# Tuning an antibody Fv against a bacterial Schlafen AlbA-2 domain-containing protein

Target sequence: MTPELVRELIARGEALTLEFKGEERRQLSENDLVETVVCMANRPTQEMGYVLIGVEDDGRVTGARPRDAGGIDPLRIQALIANRTRPSLSCRVWVVELEGKPVLVIEVPRSCKDLCVRVRV

Starting Fv: VH: EVQLVESGGGLVQPGKSLKLSCEASGFHFILYEMHWVRQAPGRGLESVAYISQDSSTIKYADAVKGRFTVSRDNAKNLLFLQMNILKSEDTAMYYCARSWDGLFYWGQGTMVTVSS VL: DIQMTQSPSSLPASLGDRVTINCQASQDIRSLLNWYQQKPGKAPKLLIYYASNLADGVPSRFSGSGSGRDSSFTISSLESEDIGSYYCQQSYDLLYTFGPGTKLEIK

In silico complex, binder last:
Amino acid sequence: MTPELVRELIARGEALTLEFKGEERRQLSENDLVETVVCMANRPTQEMGYVLIGVEDDGRVTGARPRDAGGIDPLRIQALIANRTRPSLSCRVWVVELEGKPVLVIEVPRSCKDLCVRVRV
Amino acid sequence: EVQLVESGGGLVQPGKSLKLSCEASGFHFILYEMHWVRQAPGRGLESVAYISQDSSTIKYADAVKGRFTVSRDNAKNLLFLQMNILKSEDTAMYYCARSWDGLFYWGQGTMVTVSS
Amino acid sequence: DIQMTQSPSSLPASLGDRVTINCQASQDIRSLLNWYQQKPGKAPKLLIYYASNLADGVPSRFSGSGSGRDSSFTISSLESEDIGSYYCQQSYDLLYTFGPGTKLEIK
């Protein structure tokens, strides 16, 4: 996932397969992050879904907030999602720099025919 | 500017093979699922094949299963359709299409004629 | 595969007429139903997506509605440039299948 690919995603805007989550005001909680991914996994279309954290509803890039020792570890986010979903979701995760700001990109597998649910903590 | 340009159509005899190509430009090909759709002369549109972005999911219409193979080369922005054991009923205009959210953007088509 | 049907198969109409084309799916497809226009010798063009949304650059005389298994497409006042074939397409489940088409002709 490159900055050019992420710019194309943002330019398309929110859709059935594309969700923006802004962190300008505050960081998304772990529960809210997992719930956002679960909603994307349960989308009606079978095409690949994307969640962009650090992009506001209007498409402005404001940046994802640090989560892991002053940064963002995509492998830790991937593991969080996999451990907190049933059936377990194996998502690909990137951190991509746009306009000097990190954007957390989560590629969410096609809709399951069976609903995916969040595991209670 | 988004473009999809099909090539490789032509006249072939029944039982022979033909390989179609579709060259994509003006967009990031790797982000899109791709389809082949055909239209026999004077007839309607029929989905033939589907391939996901990383080729991990592939689907075919029953009429072409076992005879046609779809593939893609993301480094070269190419979609392919290998058509084996061609039959007269495979005669059609073949369109390549990209999809996003289930919405198609179509190429111009390439004509395949299967005749003795 | 989800089977799609479409009526009428041929539709002669006069300029200025209100034209309606119906589409039915073999199962519930929610609102994931799109409409394409095809001019002779050309590739199809998207007109309506998700049952009722007008694609960019498409005139407001075109509209669509429906959900579940039944959808319809309407041209409020037929213009000469609207001649062609019209196809519904479900985008609920792969392969995305099409209706058999409606040929719209000017009387």
């Amino acid at each position: 996932m490159t900055p050019e690919l992420v710019r194309e995603l943002i330019a398309r805007g929110e859709a059935l397969t594309l969700e923006f989550k802004g962190e300008e005001r505050r960081q998304l909680s772990e529960n809210d992050l997992v719930e956002t991914v679960v909603c994307m996994a349960n989308r009606p279309t079978q095409e690949m879904g994307y969640v962009l954290i650090g992009v506001e509803d209007d498409g402005r890039v404001t940046g994802a907030r640090p989560r892991d020792a002053g940064g963002i570890d995509p492998l830790r986010i991937q593991a969080l999602i996999a451990n907190r979903t049933r059936p377990s979701l194996s998502c690909r995760v990137w951190v991509v720099e746009l306009e000097g700001k990190p954007v957390l990109v989560i590629e969410v597998p096609r809709s399951c025919k069976d609903l995916c649910v969040r595991v209670r903590v | 500017e988004v473009q999809l340009v099909e090539s490789g159509g032509g006249l072939v005899q029944p039982g022979k093979s033909l390989k179609l190509s579709c060259e994509a430009s003006g967009f990031h090909f790797i982000l899109y699922e791709m389809h082949w759709v055909r239209q026999a002369p004077g007839r309607g549109l029929e989905s033939v094949a589907y391939i996901s972005q990383d080729s991990s999911t592939i689907k075919y219409a029953d009429a072409v299963k076992g005879r046609f193979t779809v593939s893609r080369d993301n480094a070269k922005n190419l979609l392919f359709l290998q058509m084996n054991i061609l039959k007269s009923e495979d005669t059609a205009m073949y369109y390549c299409a990209r999809s996003w959210d289930g919405l198609f953007y179509w190429g111009q088509g390439t004509m395949v004629t299967v005749s003795s | 595969d989800i089977q799609m049907t479409q009526s009428p198969s041929s539709l002669p109409a006069s300029l200025g007429d209100r034209v309606t084309i119906n589409c039915q799916a073999s199962q519930d497809i929610r609102s994931l139903l799109n409409w394409y226009q095809q001019k002779p010798g050309k590739a199809p063009k998207l007109l309506i997506y998700y049952a009722s949304n007008l694609a960019d650059g498409v005139p407001s005389r075109f509209s669509g509605s429906g959900s579940g298994r039944d959808s319809s497409f309407t041209i409020s006042s037929l213009e000469s440039e609207d001649i062609g074939s019209y196809y519904c397409q479900q985008s609920y489940d792969l392969l995305y299948t099409f209706g058999p088409g409606t040929k719209l002709e000017i009387k």

The site on this Schlafen AlbA-2 domain-containing protein includes a helix (E4, L5, E8, L9, R12), the following loop (A15 to T17) and another loop around P44 to E47. The heavy chain (HC) covers the helix, the first loop and E47, while the light chain (LC) mainly meets L16 and P44 to Q46.

Binder residues always carry HC or LC, and unlabelled residues are the target's. Numbering runs sequentially along each chain. All structures and binding effects here come from evaluating computer-modelled interfaces, not from measurement. Each candidate modifies the working design, meaning the best so far.

## 1. HC Y32->D and LC L32->N

HC Y32 hydrogen-bonds to E8 and R12 and lies against R12, while LC L32 rests on P44 and T45. With both changes, predicted affinity decreases.

No reliable binding geometry emerges. An acid near E8 or the loss of a hydrophobic contact at P44 could be responsible, but the effects cannot be separated.

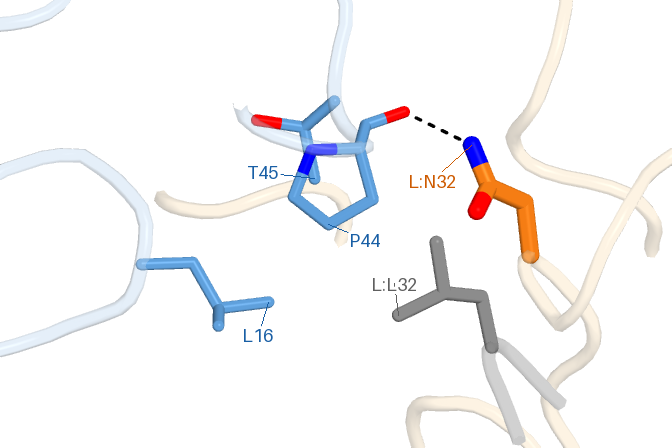
LC L32->N, with the old side chain gray, the new one orange, and target L16, P44 and T45 blue. Only one of the repeated predictions is pictured each time, with dashes for its possible hydrogen bonds; the text counts only contacts that most of the models share.

## 2. LC L94->P

LC L94, in CDR-L3, sits against Q46. The proline candidate is predicted to bind more weakly.

Its placement on the target is uncertain. Proline restricts the backbone and lacks an amide hydrogen, so it may disturb how this loop meets Q46.

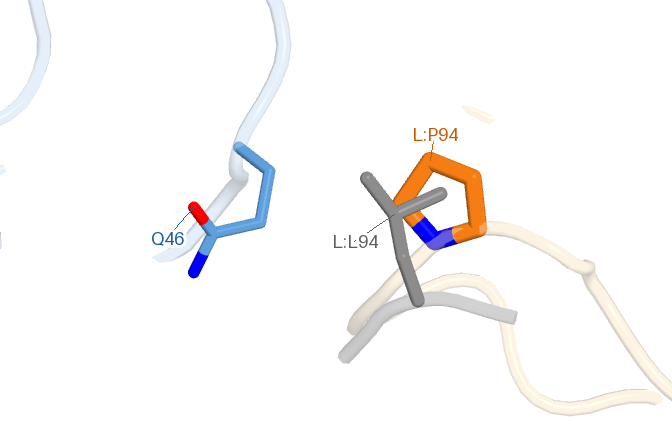
LC L94->P beside target Q46.

## 3. HC H28->R

HC H28, in CDR-H1, contacts E4, L5 and E8, hydrogen-bonding to E8 through both side chain and backbone. The modelled interaction gets much weaker with arginine.

There is no dependable complex to inspect. A positive charge looks attractive beside these glutamates, but the compact histidine ring probably fits the helix better.

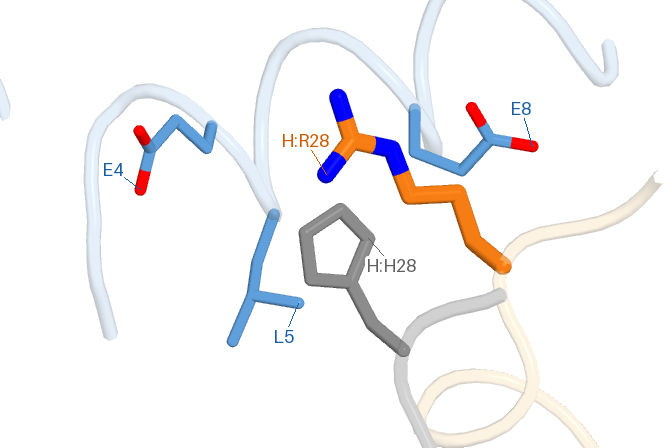
HC H28->R with target E4, L5 and E8.

## 4. HC S99->N

HC S99, in CDR-H3, hydrogen-bonds to E47. Asparagine is strongly disfavored by the calculation.

The Fv finds no well-defined position. Asparagine can also donate hydrogen bonds, so the problem may be its extra size where several binder residues converge on E47.

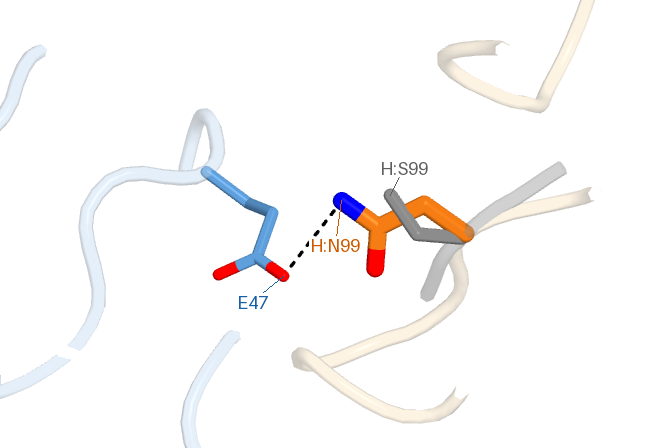
HC S99->N next to target E47.

## 5. HC L31->V

HC L31 nestles against L5, E8 and L9 on the helix. Predicted affinity is far lower with valine, and the starting Fv remains the working design.

The new contacts cannot be assigned reliably. Valine is still hydrophobic, but it is shorter and plausibly fails to reach the target's leucines.

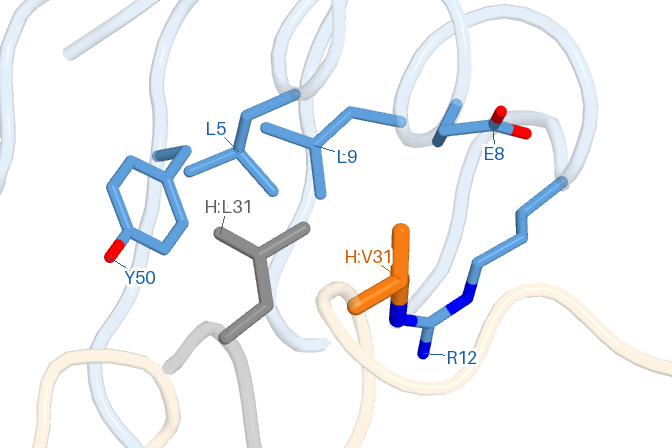
HC L31->V among target L5, E8, L9, R12 and Y50.

## 6. LC Y92->T and LC D93->N

In CDR-L3, LC Y92 only grazes P44 and Q46, while LC D93 hydrogen-bonds to Q46 and forms a salt bridge with K113. Predicted affinity increases, and both changes enter the working design.

LC T92 lightly brushes P44 to Q46, and LC N93 trades the old bonds for faint contact with Q46 and R110. Elsewhere, HC H28 gains a hydrogen bond to E4 and HC E33 to the M48 backbone, while HC Y32 loses its bond to R12. The local contacts do not explain the gain. Shedding bulk and charge may let the whole Fv settle differently.

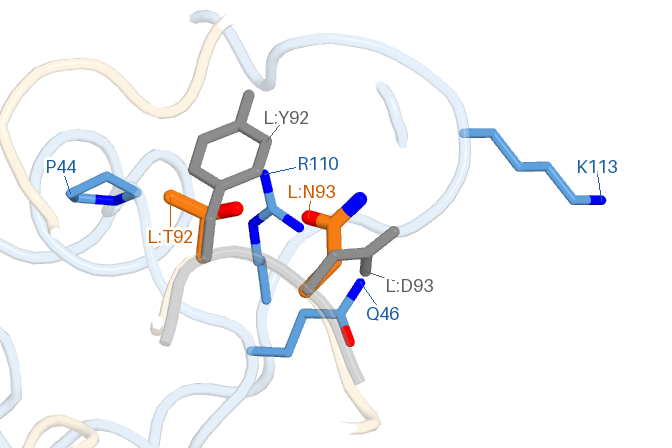
LC Y92->T and LC D93->N with target P44, Q46, R110 and K113.

## 7. LC S52->N

LC S52, in CDR-L2, has no persistent contact with the target. Predicted affinity is essentially unchanged, so serine stays.

Asparagine does not engage the target either, which likely explains the indifference.

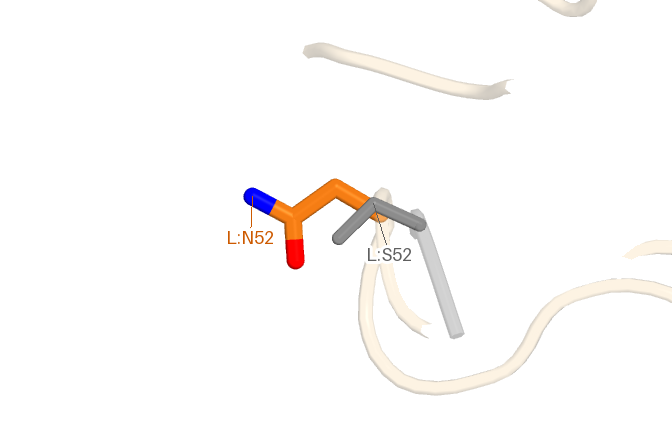
LC S52->N, with no target residue near enough to draw.

## 8. LC R30->I and LC L94->P

LC R30 leans on P44. In the working design, LC L94 both contacts Q46 and hydrogen-bonds to it through its backbone. The modelled interaction gets weaker, and the pair is dropped.

LC I30 hardly reaches P44, and LC P94 keeps the Q46 contact without the backbone bond. LC N93 gains a hydrogen bond to Q46, but those from HC H28 to E4, HC E33 to M48 and HC S99 to E47 disappear. Candidate 2 makes proline a likely contributor, though isoleucine may also cost something.

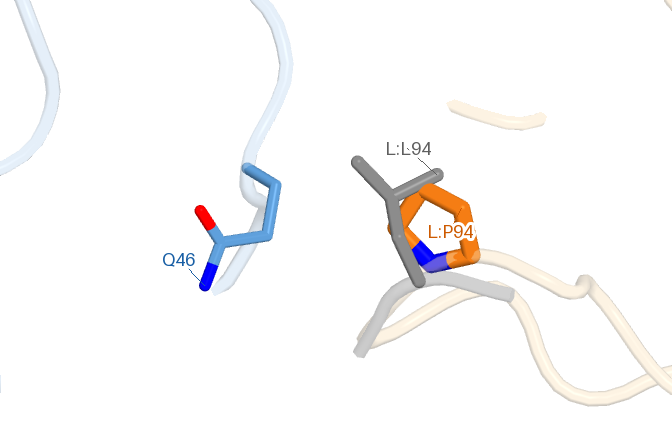
LC L94->P shown with target Q46.

## 9. LC L32->I

LC L32, in CDR-L1, now lies against L16 and P44. This candidate is predicted to bind more tightly and becomes the working design.

Isoleucine keeps only the P44 contact, but neighboring CDR-L3 gains hydrogen bonds: the LC T92 backbone reaches the Q46 backbone and R110, and LC N93 also bonds to R110. HC H28 loses its bond to E4, and the charge of HC D101 no longer sits close to E47. Moving the side chain's branch point may seat the light chain better while preserving hydrophobic contact.

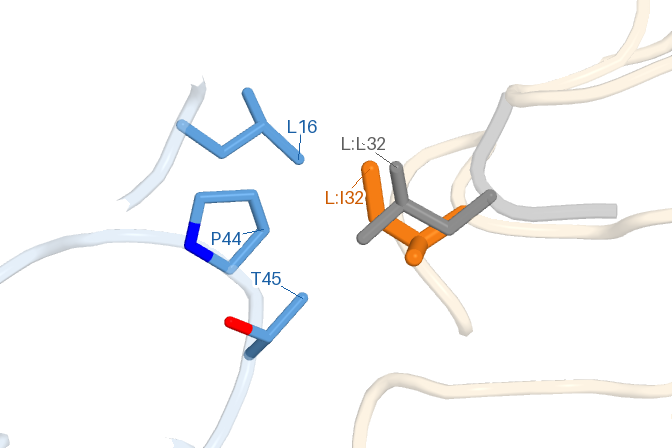
LC L32->I near target L16, P44 and T45.

## 10. HC R98->K and LC Y96->G

HC R98 sits near the similarly charged R12, while LC Y96 lies against E47 and hydrogen-bonds to it. Predicted affinity decreases sharply, so neither change is kept.

The modelling yields no trustworthy arrangement. Lysine preserves the charge whereas glycine removes a whole side chain, making the tyrosine's loss the likelier cause, although this pair cannot establish that.

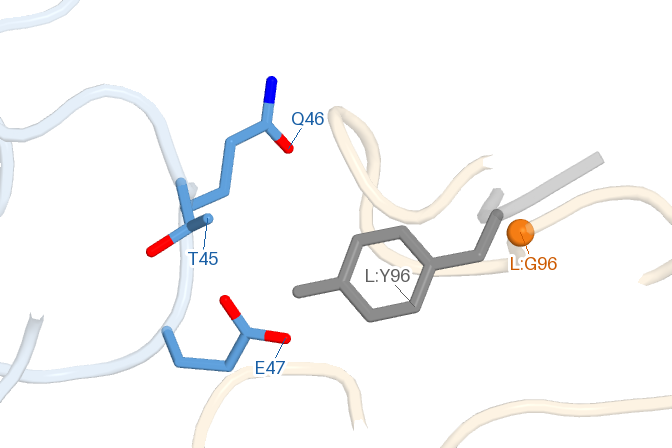
LC Y96->G with target T45, Q46 and E47.

## 11. LC T92->D and LC L94->F

LC T92 uses its backbone to bond with Q46 and R110, and LC L94 contacts Q46 through packing and a backbone hydrogen bond. The calculation shows no clear preference, leaving the working design as it is.

The backbone bonds survive. LC D92 adds a salt bridge to R110 and a hydrogen bond to the T45 backbone, and LC F94 extends to E47. LC S91 and LC Y96 also bond to T45, while HC W100 exchanges L9 for A15. The cost of stripping water from the new polar contacts may cancel their benefit.

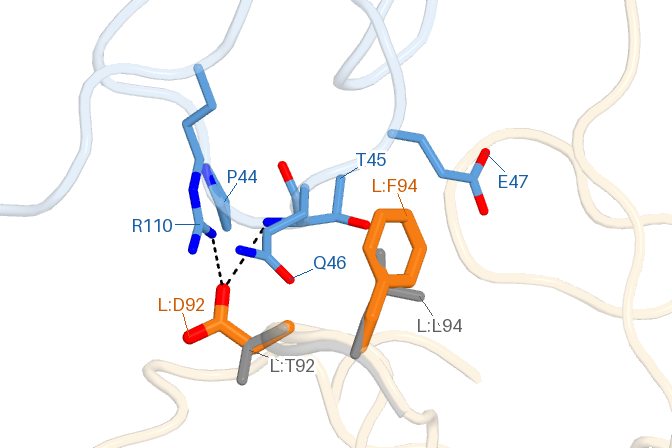
LC T92->D and LC L94->F alongside target P44 to E47 and R110.

## 12. HC Y32->P

HC Y32 hydrogen-bonds to E8 and R12 and rests on R12. Predicted affinity stays about level, and tyrosine is retained.

Proline makes no lasting target contact, and HC W100 loses its contact with L18. The tyrosine's bonds apparently contribute little overall, so their loss alone probably does not explain candidate 1.

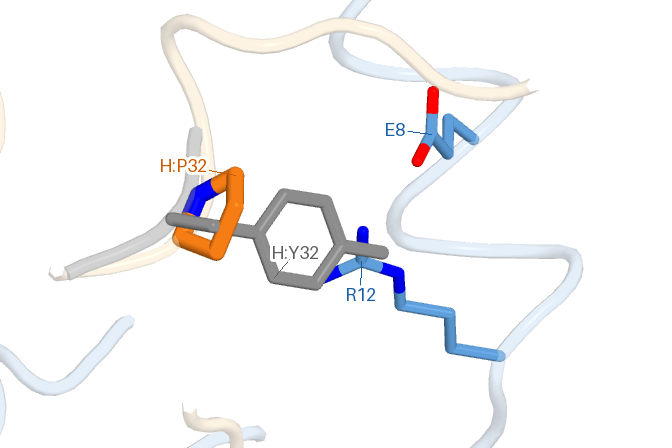
HC Y32->P with target E8 and R12.

## 13. LC Y96->D

LC Y96, in CDR-L3, supplies packing and a hydrogen bond to E47. With aspartate, the Fv is predicted to bind far more weakly, and the change is discarded.

No convincing bound structure results. Aspartate removes the ring and would bring a negative charge toward E47. Together with candidate 10, this suggests that the tyrosine is an anchor.

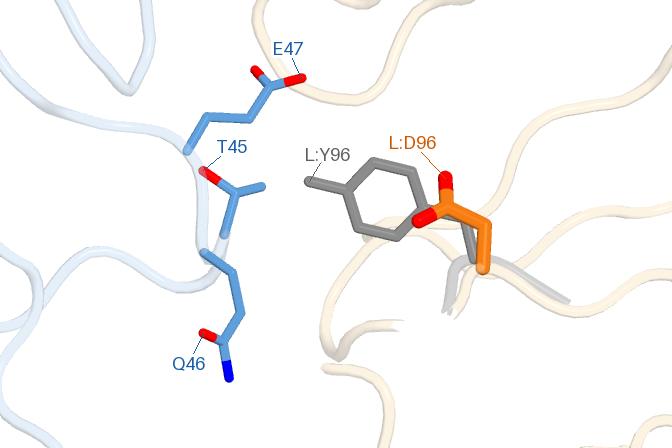
LC Y96->D beside target T45, Q46 and E47.

## 14. HC H28->K and HC D101->P

HC H28 contacts L5 and E8 and hydrogen-bonds to E8. HC D101 lies along A15 to T17, bonding to the L16 and T17 backbones, the T17 side chain and, through its own backbone, E47. The pair is heavily disfavored by the calculation and set aside.

HC K28 gains a salt bridge with E4 but loses L5 and the E8 bonds. HC P101 merely rests on T17. The HC Y32 bond to E8, HC W100 contact with L9 and LC N93 contact with Q46 also go, although LC S91 and LC Y96 gain bonds to T45. Losing the aspartate's network is plausibly costly, but candidate 3 implicates the histidine too.

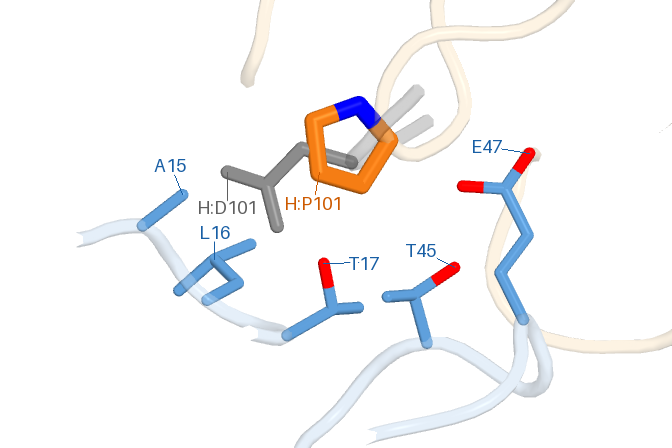
HC D101->P with target A15, L16, T17, T45 and E47.

## 15. LC S91->T and LC T92->Y

LC S91 just brushes T45, and the LC T92 backbone bonds to Q46 and R110. Predicted affinity is lower, so the working design stands.

LC T91 skims Q46. The restored LC Y92 lies on P44 and keeps the R110 bond but loses the backbone pairing with Q46. LC N93 stops packing against Q46, and LC Y96 loses its hold on E47. Added bulk at either position may displace CDR-L3.

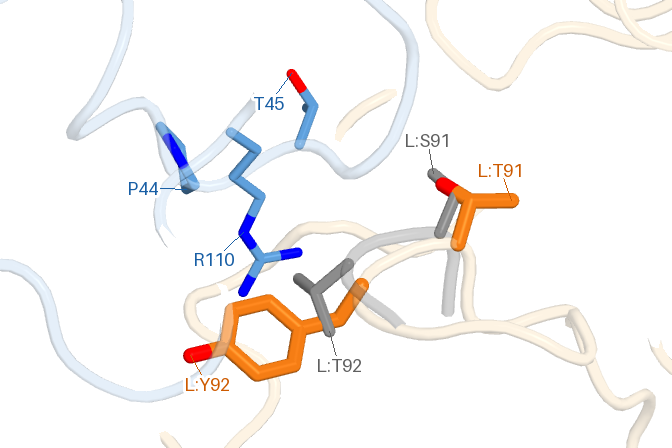
LC S91->T and LC T92->Y with target P44, T45 and R110.

## The resulting design and what the target wants

The best design is candidate 9, carrying LC L32->I, LC Y92->T and LC D93->N. Its predicted affinity is much higher than the starting Fv's, and its interface is modelled with moderate confidence.

Final Fv: VH: EVQLVESGGGLVQPGKSLKLSCEASGFHFILYEMHWVRQAPGRGLESVAYISQDSSTIKYADAVKGRFTVSRDNAKNLLFLQMNILKSEDTAMYYCARSWDGLFYWGQGTMVTVSS VL: DIQMTQSPSSLPASLGDRVTINCQASQDIRSILNWYQQKPGKAPKLLIYYASNLADGVPSRFSGSGSGRDSSFTISSLESEDIGSYYCQQSTNLLYTFGPGTKLEIK

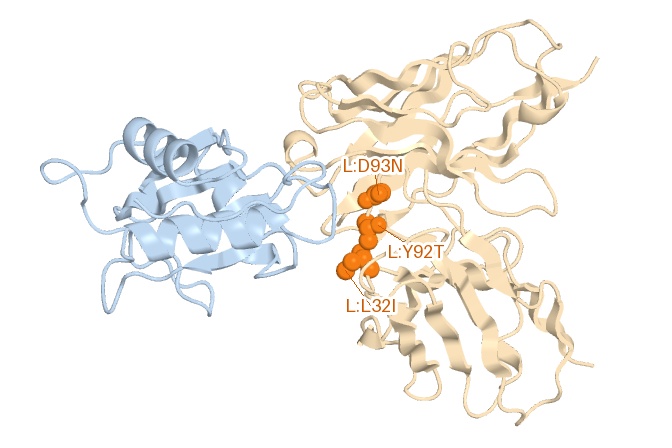
The whole final complex, with the target pale blue, the binder pale orange and the side chains that differ from the start as orange spheres.

Along the helix, the predictions favor a compact ring at HC H28 and a full-length hydrophobic side chain at HC L31. Around E47, they favor a small hydrogen-bond donor at HC S99 and an aromatic one at LC Y96. HC W100 and HC D101 also contact the target extensively, though neither is tested alone.

On the light chain, the predictions prefer LC I32 against P44, plus the modestly sized, neutral pair LC T92 and LC N93 facing Q46 and R110. HC Y32 and LC S52 tolerate the replacements tried, and LC D92 with LC F94 is accepted without clear gain.

The calculations argue against proline at LC 94, an acid at LC 96, arginine at HC 28, shortening HC L31, enlarging HC S99, and adding bulk at LC 91 and LC 92 together.